# Interface edits in an antibody Fv against a PemK/MazF family toxin

The starting design was an antibody Fv modelled against a bacterial PemK/MazF family toxin from a type II toxin-antitoxin system, with loops from both chains touching the target.

Target sequence: MKRGEVRWHTFKPPDKQRPVVILTRDSVIDYMDRITIAPITTTIRDIPTEVYLTPAHGVPRVSVVSLDNITTIQKHLIGRLITVLPPEKIDEIENAICFALGIDR

Starting design: VH: EVQLVQSGAEVKKPGESLKISCKGSGYDIADYNIGWVRQMPGKGLEWMGDIFAELSEKYYSEKFKVQVTISADKSISTAYLQWSSLKASDTAMYYCARLLEFDPDSTDYWGQGTLVTVSS VL: DIVMTQTPLSLSVTPGQPASISCRSSQSLVLSEGITLFHWYLQKPGQSPQLLIYEISNRAEGVPDRFSGSGSGTDFTLKISRVEAEDVGVYYCMQNGRGAKTFGQGTKVEIK

Computed backbone of the complex, before any changes:
Amino acid sequence: MKRGEVRWHTFKPPDKQRPVVILTRDSVIDYMDRITIAPITTTIRDIPTEVYLTPAHGVPRVSVVSLDNITTIQKHLIGRLITVLPPEKIDEIENAICFALGIDR
Amino acid sequence: EVQLVQSGAEVKKPGESLKISCKGSGYDIADYNIGWVRQMPGKGLEWMGDIFAELSEKYYSEKFKVQVTISADKSISTAYLQWSSLKASDTAMYYCARLLEFDPDSTDYWGQGTLVTVSS
Amino acid sequence: DIVMTQTPLSLSVTPGQPASISCRSSQSLVLSEGITLFHWYLQKPGQSPQLLIYEISNRAEGVPDRFSGSGSGTDFTLKISRVEAEDVGVYYCMQNGRGAKTFGQGTKVEIK
């Protein structure tokens, strides 16, 4: 499991699986029971805290990473890999995080 | 099978309040974005707004944001559309919908509609 | 809000003949990455709306291949290669990528 992986997450077993992006830095993932993620949704608002994904990025349909909904979840509830985002998308996600949290650079 | 089941038809007078419901069957609607659509008699479709109850997110079309309230009760897997004071112009068919999701299914799901008639 | 304008508003088709419906948006629907969130719906008589085509040209599950969508920017087209009796109803275009979601006014398709 690495930062920038898109994986299935089960919020309320057995009902819902939702795709998430792993945000926790690689160096600490193995040592933590909880990790930070952002959810992926097909409900698009077209706002600066959303980062677009397309099938070219390995997702089944057009969707967005929602940086307004960053959360920490139990690592064992994260399931199978869907795709690995390219560095350019990771850069977009990092910029959207800064915007969502009011971090000016 | 995924279904959205709406409450029955309503006949109301102007000034009365109303709350209509949309219940998920076969899944928990709190985990999905549920939208509301109005269709006035003989007219087209209008998106009113939507709710994602798990994250407490709501969105209203500007036209409707002061006219209706969209809500949900996660404990009974039910979304609601409500008016504090109905007008004759609120006479319409109202649909709830779960639009296309990340899931492998390539479709959306719509409730059967709730006919609301407001007349004096 | 983005205005979606359909033409024609009414269409009477001989069974087995093609049909074409146009939809024009008041501004470009092209988003980041070249994404265009433009869709077609059918409402059969007495039924709830159903998704036909999503993201310009993708058929929804269970939609026959006689339905096809095309277009870009502001101009979009739904084609039915051979109209059947079950295709009767009102067709709506819809966008959900720019501001509030908006539908076209509808195109009623009838068999003559």

Residues are numbered sequentially along each chain, not by an antibody scheme. All structures were computed, and every effect on binding was a judgment of the predicted interface, not a measurement.

In CDR-H3, heavy-chain Phe102 sat in a largely hydrophobic patch that included target Trp8, Pro19, Ile40, Val59 and Pro60, while its neighbours made backbone hydrogen bonds with target Arg61. CDR-H1 and CDR-H2 faced target Lys12, Lys16, Arg18, Thr43 and Asn69. The light chain covered target Ile44, Tyr52 and Val62 and reached toward target Lys89 and Glu92. Each mutant was made from, and compared with, the best design so far, called the baseline.

## CDR-L2 and CDR-H2 at target Val62 and Arg18

Light-chain E55Q had a looser predicted hold on the target than the baseline, here the starting design, and was dropped. Light-chain Glu55 had rested against target Val62. The edit removed a charge while nearly preserving shape, but the mutant could not be placed reliably on the target, so its contacts offered no explanation.

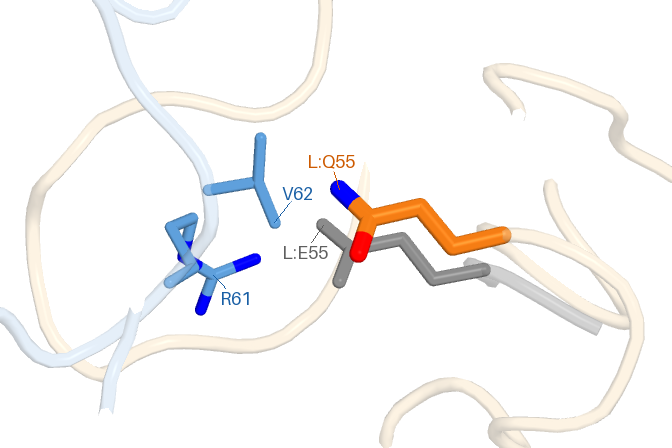
Light-chain E55Q is shown near target Arg61 and Val62, with the old side chain gray, the new one orange and target residues blue. In every panel, a dashed line is a polar contact in that particular model; the discussion ignores those that don't recur across predictions.

Heavy-chain F52D strengthened the modelled association and became the baseline. The phenylalanine had leaned on target Arg18, whereas the aspartate formed a salt bridge with it. Heavy-chain Leu55 also gained contact with that arginine, and heavy-chain Glu101 gained a hydrogen bond to target Thr42. Because the edit stood alone, it suggested that the positively charged guanidinium group was better matched here by a carboxylate than by an aromatic ring.

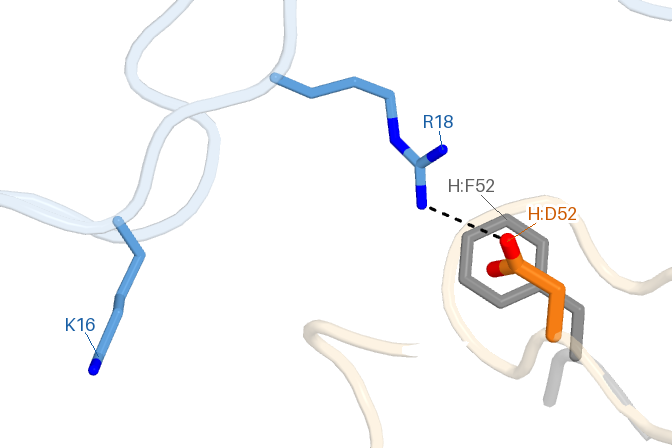
Heavy-chain F52D is shown with target Lys16 and Arg18.

Heavy-chain D52Q+E54I+E101L was predicted to bind far worse than the baseline and was discarded. Heavy-chain Gln52 lost the salt bridge to target Arg18 and only grazed target Thr41 and Thr43. Heavy-chain Ile54 lay against target Phe11 and Arg18, while heavy-chain Leu101 kept the backbone bond to target Arg61 but lost the hydrogen bond to target Thr42. Stripping acids from around target Arg18 was a plausible cause, although no edit was isolated.

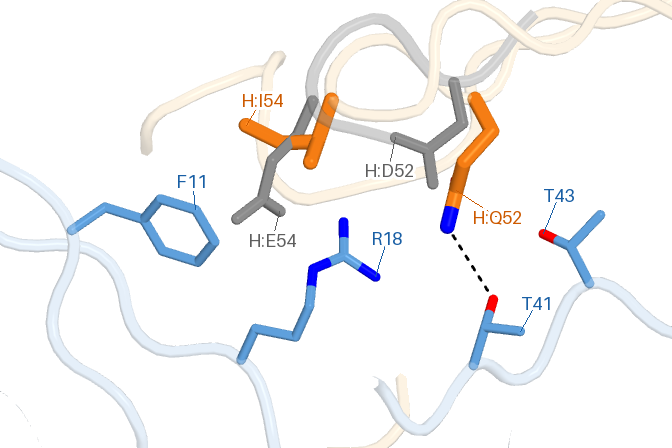
Heavy-chain D52Q+E54I is shown with target Phe11, Arg18, Thr41 and Thr43.

## CDR-L1 and the heavy-chain loops at target Glu92 and Phe11

Heavy-chain L99F+P104D + light-chain E33K was expected to bind more avidly than the baseline, and all three edits were carried forward. Light-chain Glu33 had paired with target Lys89 but lay near the like charge of target Glu92. The lysine instead bridged to that glutamate and rested on target Tyr52. Heavy-chain Asp104 made a backbone hydrogen bond with target Arg61, which the proline had only brushed, and heavy-chain position 99 had no consistent contact before or after. Either the charge reversal or the new bond could have accounted for the gain.

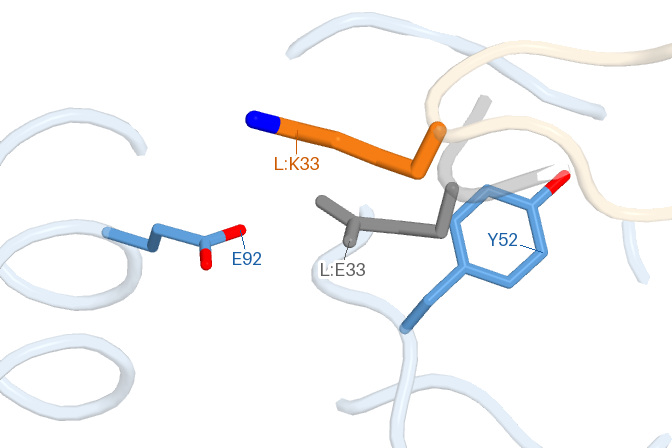
Light-chain E33K is shown with target Tyr52 and Glu92, with the old binder superimposed on the new pose.

With heavy-chain Y32E, computed binding held about steady, and the baseline was retained. The tyrosine had contacted target Phe11 and Arg18 and hydrogen-bonded to the backbone of target Gln17. The glutamate exchanged these for a salt bridge with target Lys16, apparently an even trade.

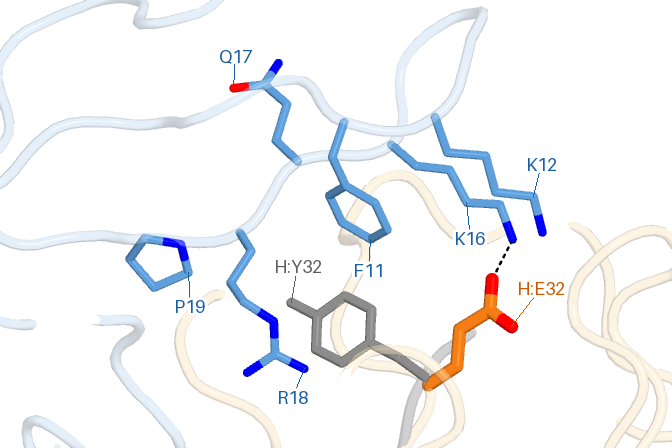
Heavy-chain Y32E is shown with target Phe11, Lys16, Gln17 and Arg18.

Heavy-chain D31L+A53L+E54D improved predicted binding and became the baseline. Heavy-chain Asp54 kept the glutamate's packing against target Phe11 and Arg18 and added a salt bridge to the arginine. Both leucines touched the target only lightly, and the salt bridge from heavy-chain Asp31 to target Lys16 disappeared. Heavy-chain Ala30 gained contact with target Trp8. The shorter acid may have positioned its charge better, but its share of the gain could not be separated from that of the leucines.

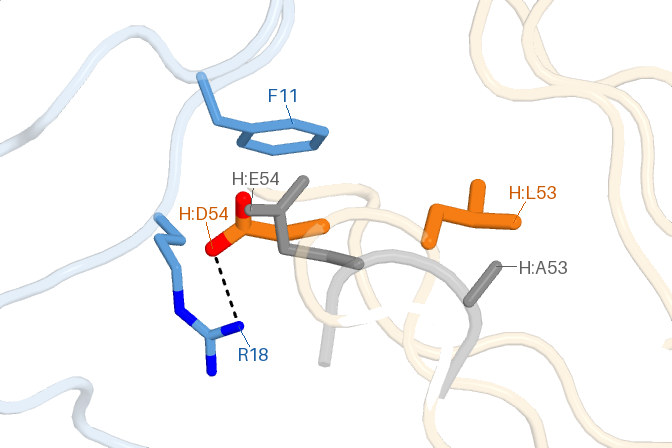
Heavy-chain A53L+E54D is shown with target Phe11 and Arg18.

## The CDR-H3 patch and the target threonines

Heavy-chain D54E+L100D+F102S had a far looser modelled hold than the baseline and was rejected. Of the broad patch covered by heavy-chain Phe102, the serine reached only target Pro19. Heavy-chain Asp100 lost the leucine's contact with target Arg61, and heavy-chain Glu54 lost the bridge to target Arg18. A new salt bridge between heavy-chain Asp108 and target Arg61 did not compensate. The loss of buried hydrophobic surface was probably a major cost.

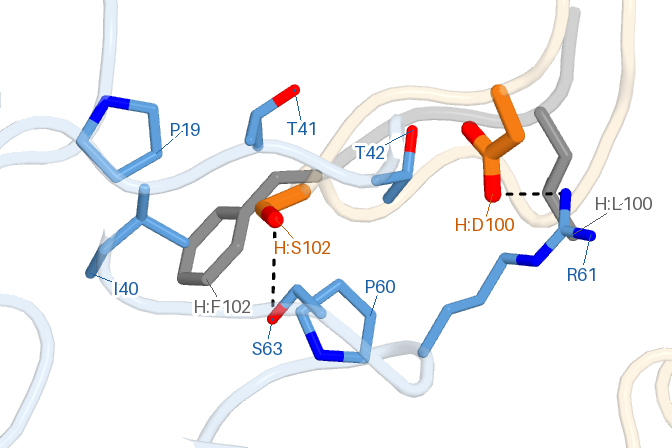
Heavy-chain L100D+F102S is shown with target Pro19, Ile40, Thr42, Pro60 and Arg61.

Heavy-chain N33A+L55F+D103E greatly weakened the predicted association and was not kept. Alanine could not reproduce the hydrogen bonds from heavy-chain Asn33 to target Thr41 and Thr43. Heavy-chain Glu103 touched target Trp8 in place of the backbone bond to target Arg61. Heavy-chain Phe55 kept the leucine's contacts and added target Arg18, so the lost polar bonds seemed to outweigh any benefit from extra packing.

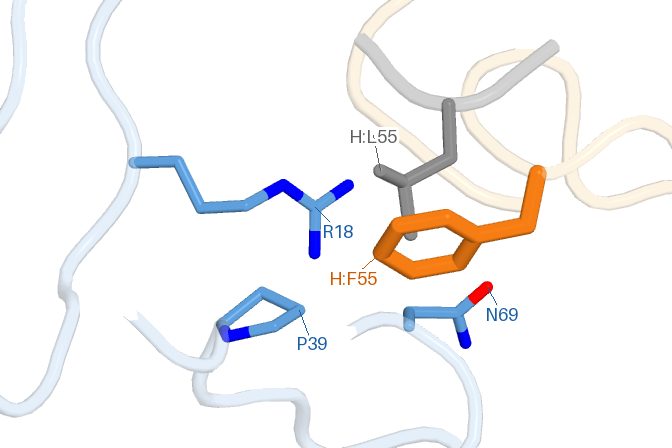
Heavy-chain L55F is shown with target Arg18, Pro39 and Asn69.

Heavy-chain N33G+D105E + light-chain L31P was computed to bind far worse, leaving the baseline unchanged. Beforehand, heavy-chain Asn33 had bonded to the two target threonines, heavy-chain Asp105 had skimmed target Arg61, and light-chain Leu31 had touched target Asp46. The mutant gave no dependable binding geometry to inspect. Glycine frees a backbone and proline constrains it, so altered loop shapes were possible but unconfirmed.

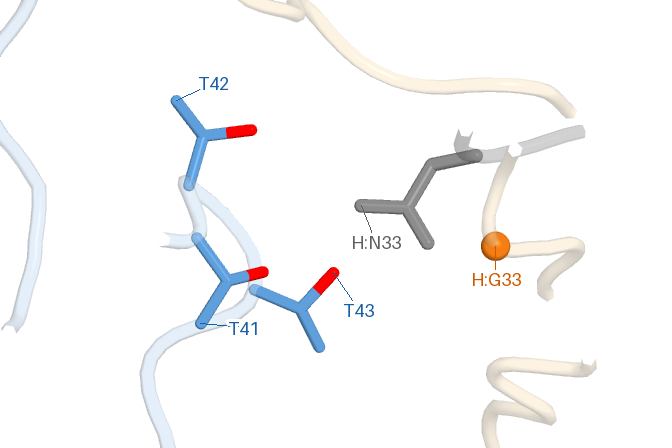
Heavy-chain N33G is shown with target Thr41, Thr42 and Thr43.

Heavy-chain D54G+E101M+F102W was expected to bind less avidly than the baseline and was set aside. Heavy-chain Trp102 covered the phenylalanine's patch, also reached target Val6 and Arg61, and hydrogen-bonded to target Ser63. Heavy-chain Met101 preserved the backbone bond to target Arg61. Heavy-chain Gly54, however, gave up the contact with target Phe11 and the bridge to target Arg18. That loss may have driven the result, leaving the value of the larger ring unresolved.

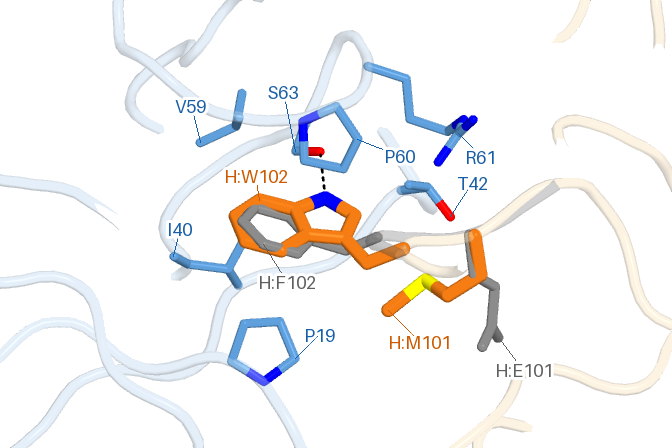
Heavy-chain E101M+F102W is shown with target Pro19, Ile40, Val59, Pro60, Arg61 and Ser63.

With heavy-chain L100Q+E101G + light-chain E55I, predicted binding became much looser, and the baseline stood. Heavy-chain Gly101 retained the backbone bond to target Arg61, but heavy-chain Gln100 scarcely reached that residue, against which the leucine had packed. Light-chain Ile55 lost the glutamate's hydrogen bond to the backbone of target Val62 and most of its contact there. Together the edits appeared to weaken the grip on this target loop.

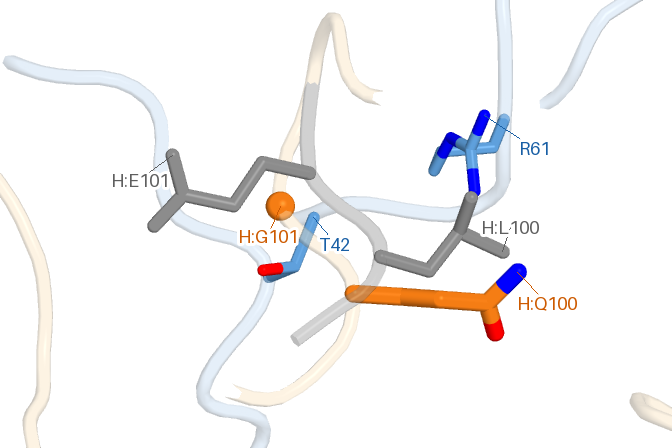
Heavy-chain L100Q+E101G is shown with target Thr42 and Arg61.

Heavy-chain N33Y+Y59M + light-chain E55Q severely impaired modelled binding and was discarded. Heavy-chain Tyr33 lay against target Thr43 without the asparagine's hydrogen bonds, and heavy-chain Met59 kept contact with target Arg45 but not Thr43. Light-chain Gln55 still touched target Val62 but no longer bonded to its backbone. New polar contacts elsewhere, including a bridge from heavy-chain Glu57 to target Arg45, did not offset these changes. The light-chain edit had been unfavorable alone and plausibly contributed again.

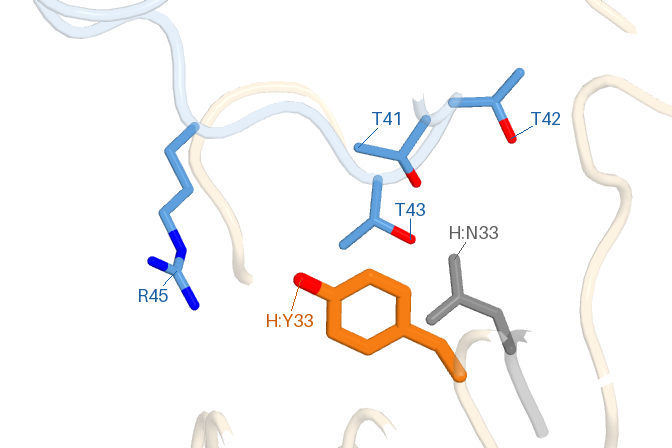
Heavy-chain N33Y is shown with target Thr41, Thr42, Thr43 and Arg45.

## The flanks at target Tyr52 and Arg18

Light-chain K33R left the predicted hold about as firm as the baseline's, and lysine was retained. Both side chains lay against target Tyr52 and formed a salt bridge with target Glu92, suggesting that either long, positively charged residue suited the site.

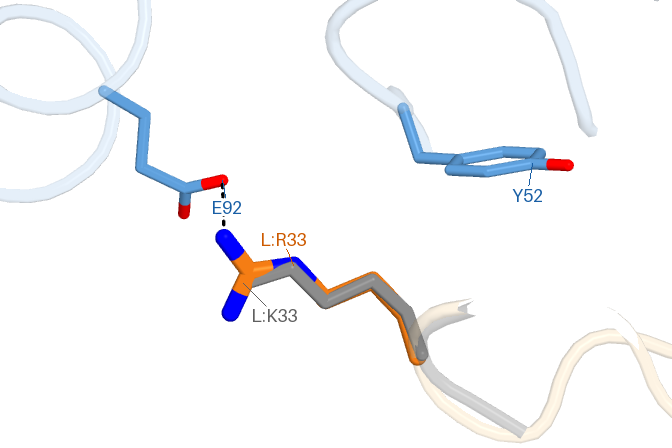
Light-chain K33R is shown with target Tyr52 and Glu92.

Heavy-chain D50L+D54L+D103T weakened the computed association and was not adopted. Heavy-chain position 50 remained in marginal contact with target Thr43. Heavy-chain Leu54 still touched target Arg18 but could not pair with its charge, and it lost target Phe11. Heavy-chain Thr103 lacked the aspartate's backbone bond to target Arg61, and heavy-chain Ser106 also lost its bond there. Poorer engagement of both target arginines was a likely explanation.

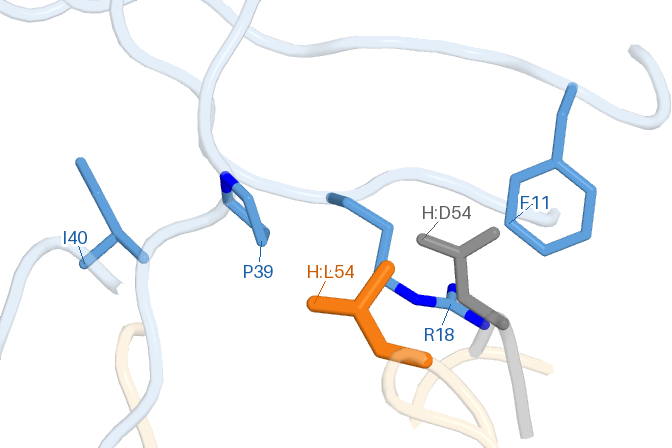
Heavy-chain D54L is shown with target Phe11, Arg18, Pro39 and Ile40.

Heavy-chain S106Q + light-chain L31N+I35V was predicted to bind far worse than the baseline and was dropped. Heavy-chain Gln106 lost the serine's hydrogen bond to target Arg61. Light-chain Asn31 bonded to target Tyr52, whereas the leucine had touched target Asp46, and light-chain Val35 kept the contacts with target Tyr52 and Val62. Backbone bonds from light-chain Ser32 to target Asp46 and from light-chain Arg98 to target Ile44 also disappeared, hinting at a less favorable seating of the light chain.

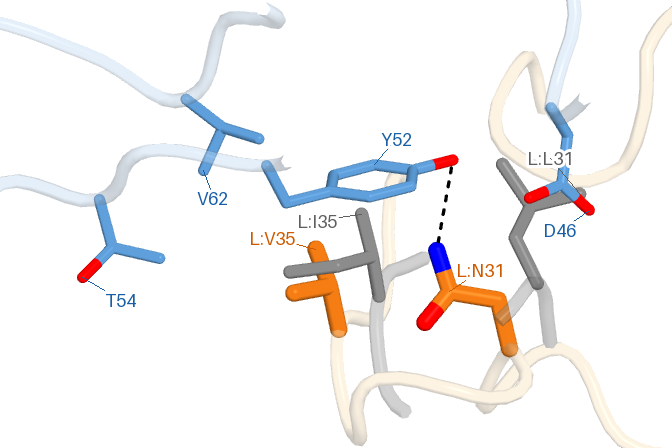
Light-chain L31N+I35V is shown with target Asp46, Tyr52, Thr54 and Val62.

## The whole interface

The best design carried heavy-chain D31L+F52D+A53L+E54D+L99F+P104D and light-chain E33K. It was predicted to bind far better than the starting design, with moderate confidence in the modelled interface.

Final design: VH: EVQLVQSGAEVKKPGESLKISCKGSGYDIALYNIGWVRQMPGKGLEWMGDIDLDLSEKYYSEKFKVQVTISADKSISTAYLQWSSLKASDTAMYYCARFLEFDDDSTDYWGQGTLVTVSS VL: DIVMTQTPLSLSVTPGQPASISCRSSQSLVLSKGITLFHWYLQKPGQSPQLLIYEISNRAEGVPDRFSGSGSGTDFTLKISRVEAEDVGVYYCMQNGRGAKTFGQGTKVEIK

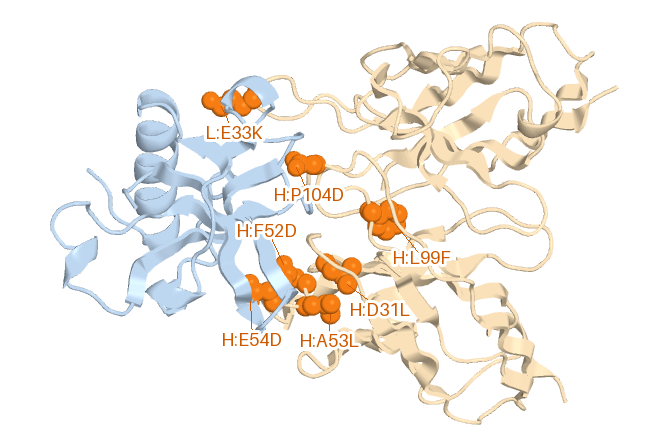
The final complex is shown with the target pale blue, the binder pale orange and side chains that differ from the start as orange spheres.

The predictions favored charges matched to the target on both flanks. Target Arg18 was best served by aspartates at heavy-chain positions 52 and 54, with the first supported by a single edit and the second only by combined edits. Near target Tyr52 and Glu92, lysine and arginine served about equally at light-chain position 33.

Between the flanks, the favored design kept heavy-chain Phe102 in the hydrophobic patch, heavy-chain Asn33 bonded to target Thr41 and Thr43, and light-chain Glu55 at the backbone of target Val62. It held target Arg61 through heavy-chain Leu100, Ser106 and backbone bonds along CDR-H3.

The predictions argued against neutralizing light-chain Glu55 and, on the less direct evidence of combined edits, against removing the acids around target Arg18, replacing heavy-chain Asn33, putting a small polar residue at heavy-chain position 102, or disturbing the bonds to target Arg61. Added bulk did not rescue predicted binding when these salt bridges and hydrogen bonds were lost.